# Shaping a nanobody to an archaeal PRC-barrel domain

A binder for this site on an archaeal PRC-barrel domain-containing protein faces a mixed surface. Hydrophobic side chains from helices and strands lie beside loops bearing charges and backbone polar groups, and burying the former risks stripping water from the latter. Every structure and binding effect described here is computed, not measured.

Target sequence: MAKVFASSLRDMRILTDKGLRVGRIFDMTVDENNGKIETIVVKPESREIAQSLNTDEDGNAVIPFSSVVAVRDYIVVSEKSLAIQRMKSR

Starting nanobody (VHH): EVQLVESGGGLVQAGGSLRLSCAASGSNFYSLASRWYRQAPGKQRELVASISFRGKIEYVDSVKGRFTISRDNAENTLYLQMNSLKPEDTAVYYCWDLIYSGDLYIYWGQGTQVTVSS

Backbone model:
Amino acid sequence: MAKVFASSLRDMRILTDKGLRVGRIFDMTVDENNGKIETIVVKPESREIAQSLNTDEDGNAVIPFSSVVAVRDYIVVSEKSLAIQRMKSR
Amino acid sequence: EVQLVESGGGLVQAGGSLRLSCAASGSNFYSLASRWYRQAPGKQRELVASISFRGKIEYVDSVKGRFTISRDNAENTLYLQMNSLKPEDTAVYYCWDLIYSGDLYIYWGQGTQVTVSS
């Protein structure tokens, strides 16, 4: 998968479906074969959020797009899906 | 499925102007960001201009002050107004769109040739 340079979308907010602030978008990854976005790369809101998510070597949270339930002025992710991702990480 | 179709390319003399259009077909989608890329012969494809759904605009330095990106959301059409064209602007111009319709996908247009003669 290749990263999409998402500078024009930087700082778009990520919230959970229960209103928890997760962080802000930094980048995205794409399947080069079909153009599908596979993950969003997120600068976490706090250390606590970062510790609860899968992170890359720069400390950014890596969230599967399958966890996203809505996209409007901000991106909404499912807390249930995030908990599953954290358990898989550990 | 969304298709992006560029138009407005052609042959123009240096100092001239062209207006490129990129029409997005389909329904029930939401564009998060739109971009123009260009690829000159023997070079890598490069970003020219971008516009986000919130209206944040960025340009590569070589086109600042000469090119203007805009988007008509009601018509789902992206534009690039190119003024004061130079031979170095000669390239195939591609539109790019990041579109949400349940999944999030990047779409590319097929390209339109711009040729600037000296």

Both chains are numbered sequentially, without an antibody scheme. Each trial edits the nanobody and is compared with the reference, the best design so far.

## Trial 1

In CDR3, p.Tyr100His is predicted to be strongly deleterious. Tyrosine rests against target Phe65 and Val71, whereas histidine only grazes Val71. The nanobody shifts, losing contacts with target Phe5, Ser8 and Leu9. The smaller, more polar ring probably covers this hydrophobic patch poorly. Tyr100 stays.

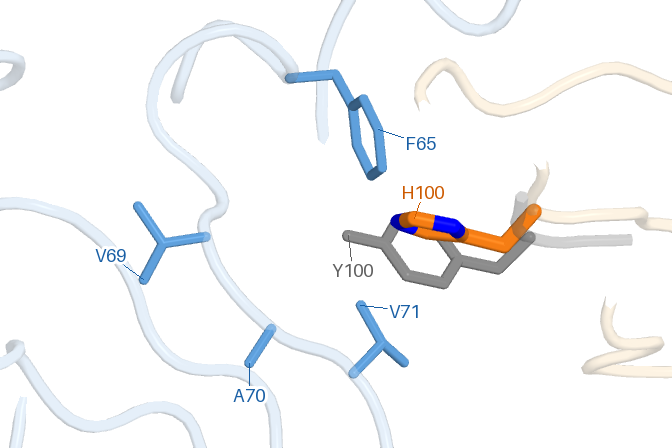
p.Tyr100His near target Phe65, Ala70 and Val71, with the old side chain gray, the new orange and target residues blue. These views use one predicted model apiece and draw its polar contacts as dashes; only those that persist from model to model count as bonds in the text.

## Trial 2

Together, p.Tyr30Phe and p.Ser31His in CDR1 and p.Ser52Thr in CDR2 are predicted to improve binding. Phe30 keeps tyrosine's contact with target Arg72 and adds Val71. Thr52, one methyl larger than serine, reaches target Leu9 as well as Ser8. Neither residue at 31 makes steady contact, and binder Glu58 loses its hydrogen bond to target Ser7. Extra nonpolar packing may explain the gain, though no edit is isolated. All three enter the reference.

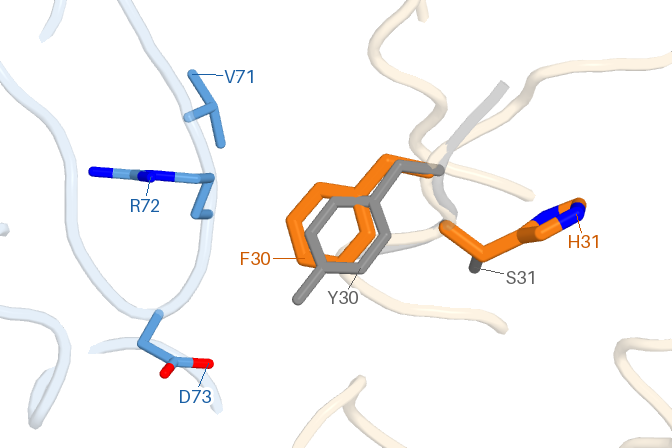
p.Tyr30Phe and p.Ser31His with target Val71, Arg72 and Asp73.

## Trial 3

The CDR2 edit p.Glu58Lys has a positive predicted effect and is carried forward. Glutamate brushes target Ser7 and Ser8, and lysine only Ser7. These faint contacts do not explain the gain; removing the negative charge may matter.

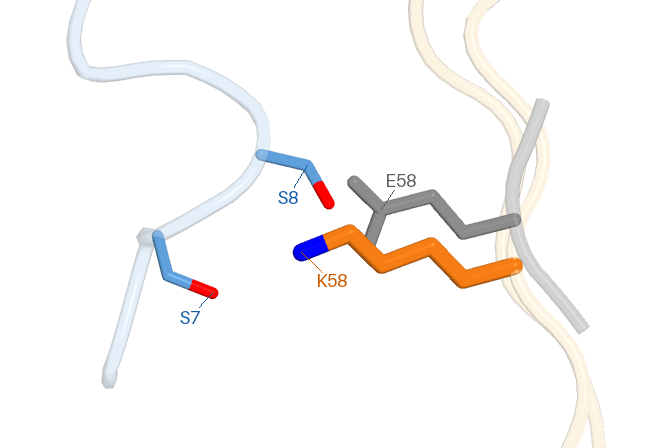
p.Glu58Lys with target Ser7 and Ser8.

## Trial 4

p.Ala33Leu, in CDR1, is predicted to be beneficial and joins the reference. Alanine scarcely reaches target Leu9, but leucine packs against both Leu9 and Ala6, while binder Tyr100 gains target Ala70. The longer aliphatic chain plausibly fills space that alanine leaves empty.

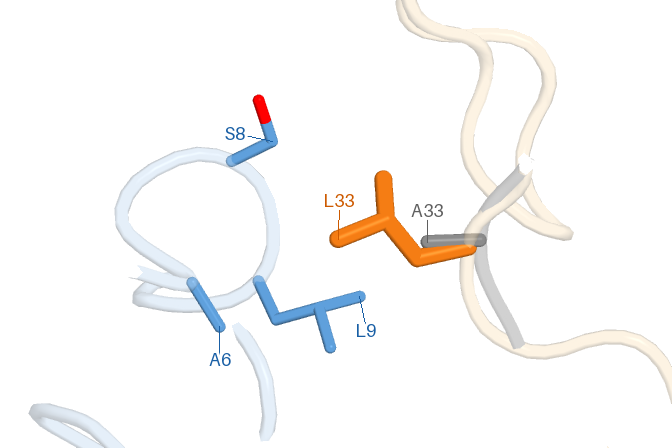
p.Ala33Leu with target Ala6, Ser8 and Leu9.

## Trial 5

Next door in CDR1, p.Leu32Phe is predicted to impair binding. The ring retains leucine's partners, target Leu9 and Val71, and adds Met12, Met28 and Ile75. However, binder Phe30 loses target Arg72, and binder Tyr100 loses Ala70. The bulkier residue may make its own contacts at its neighbors' expense, and Leu32 is kept.

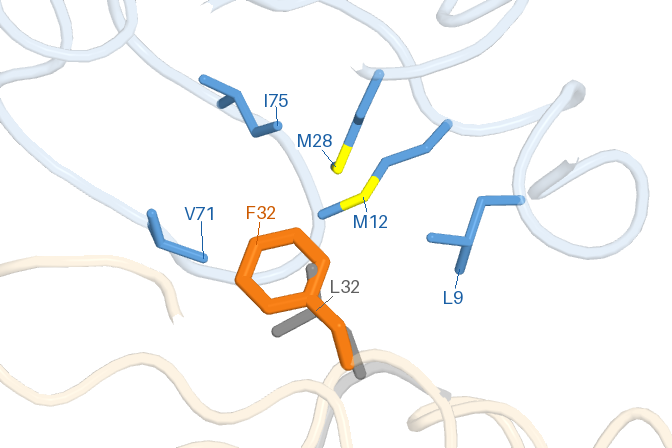
p.Leu32Phe among target Leu9, Met12, Met28, Val71 and Ile75.

## Trial 6

Combining p.Asn28Asp in CDR1 with p.Phe53Tyr and p.Arg54Lys in CDR2 is predicted to be neutral. Position 28 has no steady partner either way. Tyr53 preserves phenylalanine's packing on target Leu9, Met12 and Asp73 and adds a hydrogen bond to the Asp73 backbone, while Lys54 loses arginine's bond to that backbone. Gain and loss may cancel. The reference stands.

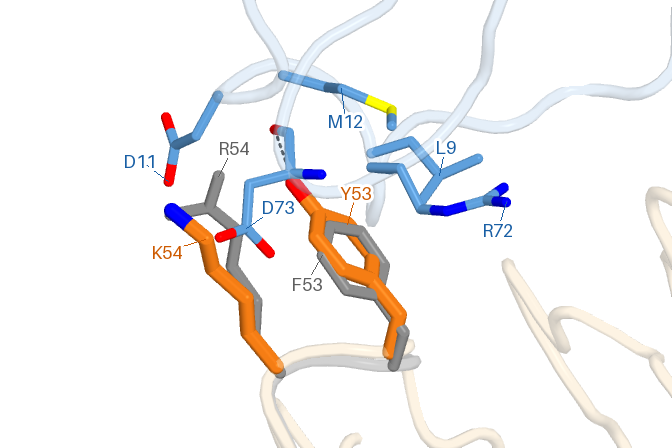
p.Phe53Tyr and p.Arg54Lys near target Leu9, Met12 and Asp73.

## Trial 7

For p.Arg35Leu in CDR1 with p.Leu98Ala and p.Tyr105Arg in CDR3, the predicted effect is strongly negative. No reliable binding geometry emerges. In the reference, Arg35 hydrogen-bonds to the backbone of target Val4 and Phe5, Leu98 meets target Met28 and Ile37, and Tyr105 lies along target Asn34, Gly35 and Lys36. Losing hydrogen-bond donors, shrinking a hydrophobe and placing a cation near Lys36 could each contribute. None is retained.

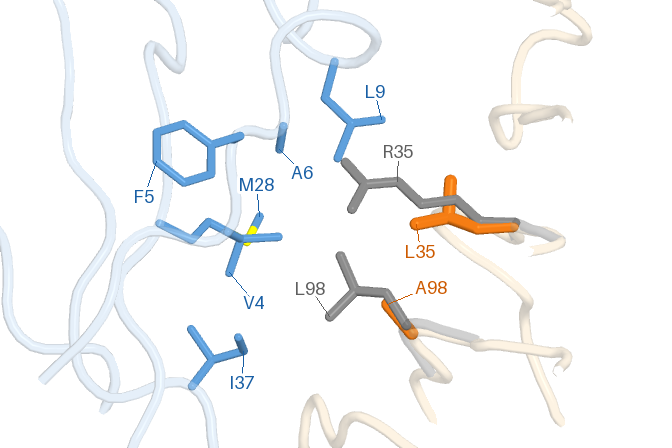
p.Arg35Leu and p.Leu98Ala, laid onto the reference pose, near target Val4, Phe5, Met28 and Ile37.

## Trial 8

The CDR1 edit p.Leu33Val is predicted to be deleterious. Valine keeps target Leu9 but exchanges Ala6 for Ser8; binder Thr52 also loses target Leu9, and binder Leu98 loses target Met28. Like alanine, valine seems too short, so Leu33 remains.

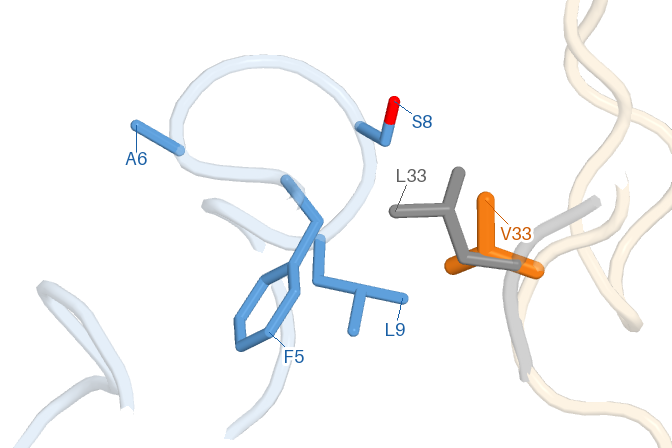
p.Leu33Val with target Ala6, Ser8 and Leu9.

## Trial 9

Jointly, p.Phe53Lys and p.Arg54Lys in CDR2 and p.Tyr105Phe in CDR3 are predicted to impair binding. Lys53 forms a salt bridge with target Asp73 but gives up Leu9 and Met12. Lys54 touches Asp73 without arginine's hydrogen bond. Phe105 keeps target Gly35 and Lys36 but loses Asn34, and binder Phe30 loses target Arg72. The ion pair apparently cannot offset these combined losses, and the set is dropped.

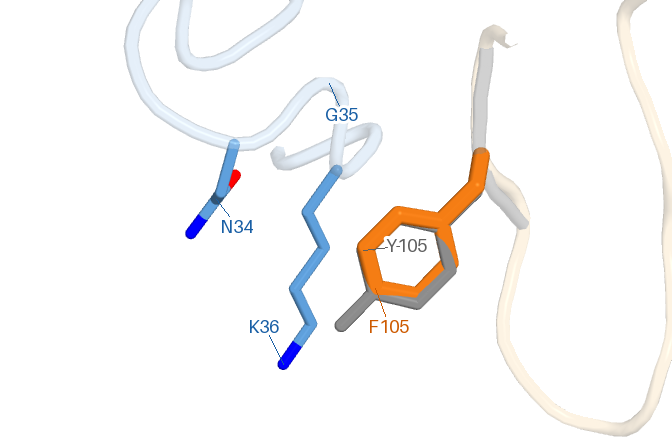
p.Tyr105Phe with target Asn34, Gly35 and Lys36.

## Trial 10

In CDR2, p.Lys58Trp is predicted to be neutral. Lysine skims target Ser7 and Ser8, while tryptophan finds no steady partner. Since an uncharged residue does about as well, the gain in trial 3 may reflect removing glutamate more than adding lysine. Lys58 stays.

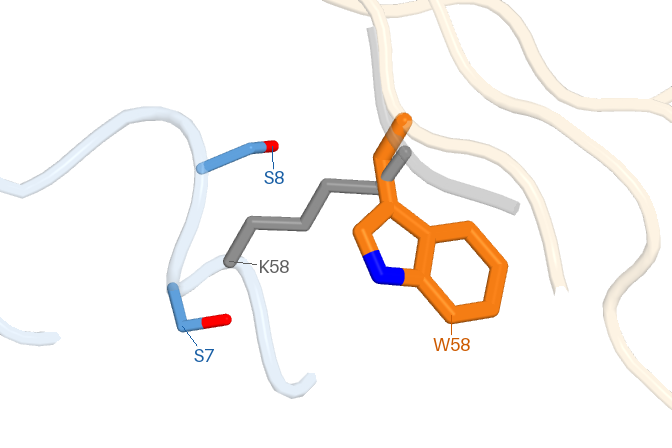
p.Lys58Trp with target Ser7 and Ser8.

## Trial 11

The predicted effect of p.Arg35Asn, in CDR1, is negative. Arginine's hydrogen bonds to the backbone of target Val4 and Phe5 disappear, and asparagine makes no steady contact. Binder Ser50 gains a hydrogen bond to target Ser8, but binder Tyr100 loses target Ala70. Asparagine can donate hydrogen bonds yet probably lacks the reach, so Arg35 is retained.

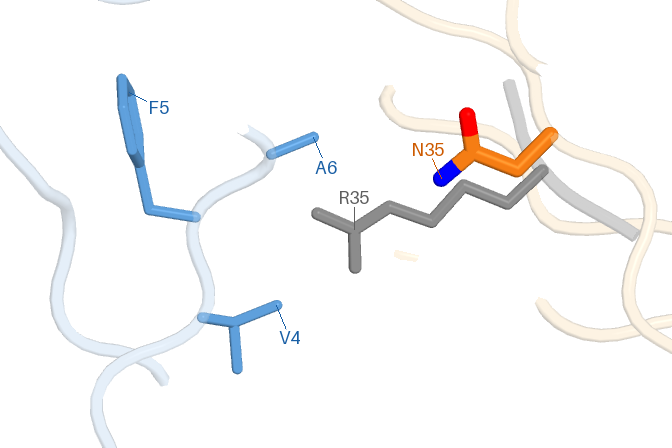
p.Arg35Asn with target Val4, Phe5 and Ala6.

## Trial 12

p.Leu33Pro, in CDR1, is predicted to impair binding severely and is discarded. The complex cannot be modelled with confidence. Proline lacks the length with which leucine meets target Ala6 and Leu9, and its constrained backbone, missing an amide hydrogen, may distort the nanobody locally.

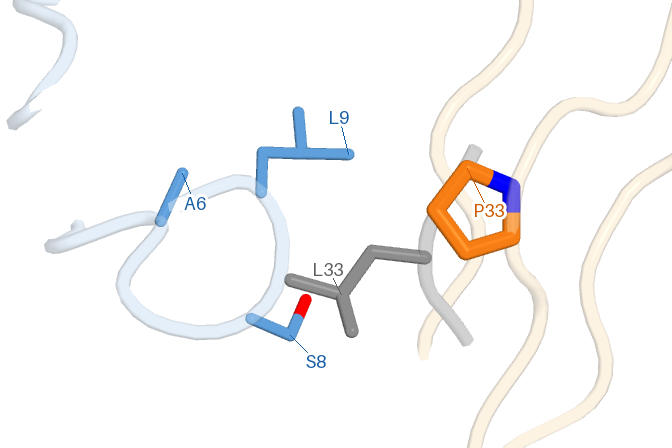
p.Leu33Pro with target Ala6, Ser8 and Leu9.

## Trial 13

The CDR3 edit p.Asp103Gly has no appreciable predicted effect. Aspartate lies against target Lys36, whereas glycine merely grazes target Phe65; binder Tyr105 also loses target Asn34. The acid appears to contribute little despite its positively charged neighbor. The reference is unchanged.

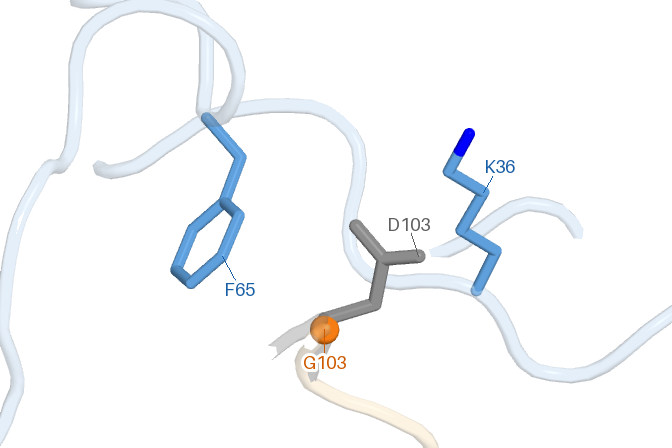
p.Asp103Gly with target Lys36 and Phe65.

## Trial 14

Together, p.Phe53Asn and p.Lys56Ser in CDR2 and p.Trp96Asp in CDR3 are predicted to be strongly deleterious. Asn53 trades packing on target Leu9, Met12 and Asp73 for a hydrogen bond to the Arg72 backbone. Ser56 loses lysine's faint contact with target Ser8, and Asp96 loses tryptophan's packing on target Val4. Gains elsewhere, including a salt bridge between binder Asp103 and target Lys36, do not compensate. Removing two aromatic surfaces is a likely cause, though the edits are inseparable here. None is kept.

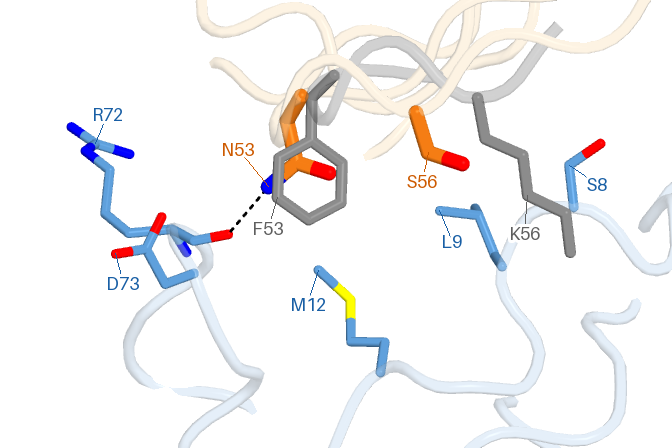
p.Phe53Asn and p.Lys56Ser near target Ser8, Leu9, Met12, Arg72 and Asp73.

## Trial 15

In CDR3, p.Gly102Ile is predicted to leave binding about the same. Glycine brushes target Phe65, isoleucine makes no steady contact, and binder Asp103 gains a salt bridge with target Lys36. Added hydrophobic bulk presumably offers little without a surface to cover. Gly102 remains.

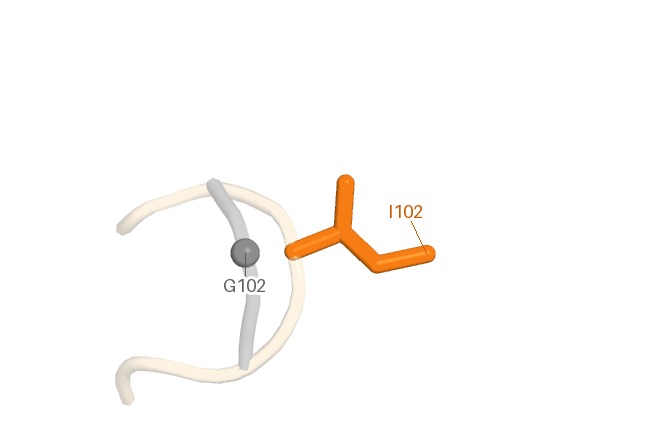
p.Gly102Ile, with no target residue close enough to be drawn.

## Trial 16

A large negative effect is predicted for p.Phe53Trp in CDR2 combined with p.Trp96Met and p.Tyr105Asp in CDR3. No dependable pose results. The original rings cover target Leu9 and Met12 (Phe53), Val4 (Trp96) and the Asn34–Lys36 loop (Tyr105). Crowding at 53 or lost aromatic surface at the other positions could be responsible. The reference stands.

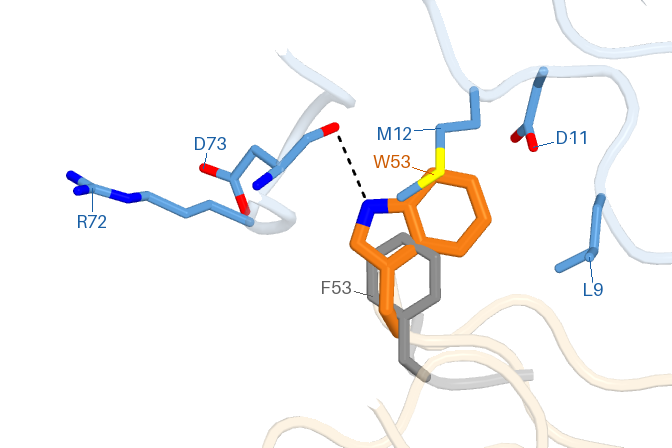
p.Phe53Trp near target Leu9, Met12 and Asp73.

## Trial 17

The CDR3 edit p.Leu104Asn is predicted to be highly deleterious and is not adopted. The modelled placement becomes uncertain. Leucine nestles against target Met28, Ile37 and Phe65, and its backbone hydrogen-bonds to that of Ile37. Asparagine is similar in size, but burying its amide among these hydrophobes would probably be costly.

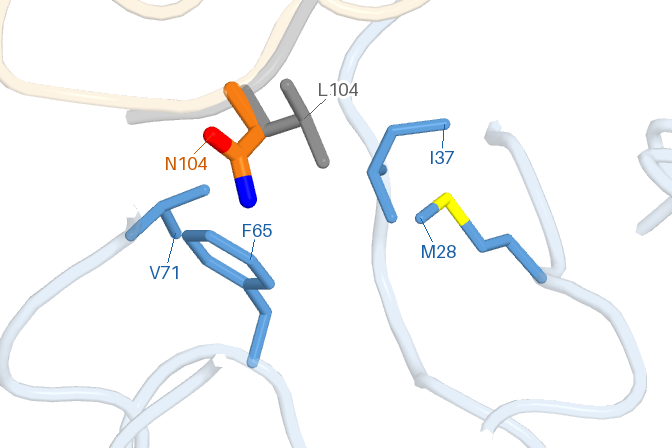
p.Leu104Asn, laid onto the reference pose, with target Met28, Ile37 and Phe65.

## What the target favors

The best design is the reference from trial 4, carrying p.Tyr30Phe, p.Ser31His, p.Ala33Leu, p.Ser52Thr and p.Glu58Lys. Its interface is confidently modelled, and its predicted binding is far better than that of the starting nanobody.

Final sequence: EVQLVESGGGLVQAGGSLRLSCAASGSNFFHLLSRWYRQAPGKQRELVASITFRGKIKYVDSVKGRFTISRDNAENTLYLQMNSLKPEDTAVYYCWDLIYSGDLYIYWGQGTQVTVSS

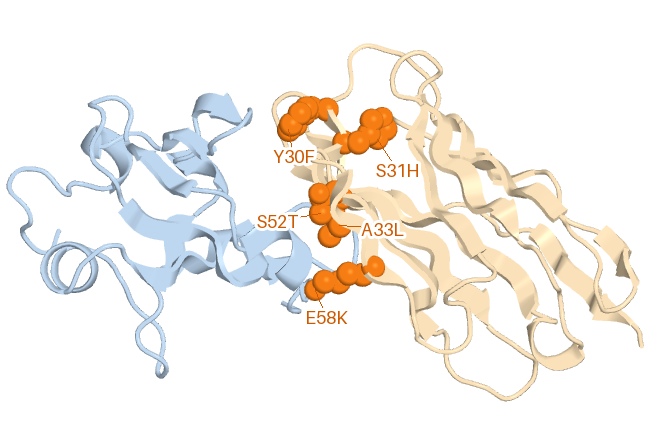
The final complex, with the target pale blue, the nanobody pale orange and side chains differing from the start as orange spheres.

The predictions favor fitted hydrophobic packing supported by hydrogen bonds to the target backbone. Single edits support binder Leu32 and Leu33 around target Leu9, Tyr100 over target Phe65 and Val71, Leu104 against target Met28, Ile37 and Phe65, and the long donor Arg35 reaching target Val4 and Phe5.

Combined edits suggest, less firmly, keeping binder Phe30 and Thr52, phenylalanine or tyrosine at 53, and Trp96, Leu98 and Tyr105. Binder Ile106, though never varied, packs against target Val4, Val30 and Ile37 and pairs its backbone with Gly35. Binder positions 102 and 103 tolerate the changes tried, and 58 accepts lysine or tryptophan, with glutamate disfavored.

The predictions argue against phenylalanine at binder position 32, short residues or proline at 33, a short donor at 35, histidine at 100 and a polar amide at 104. They also caution against trading nonpolar packing for a new salt bridge or hydrogen bond.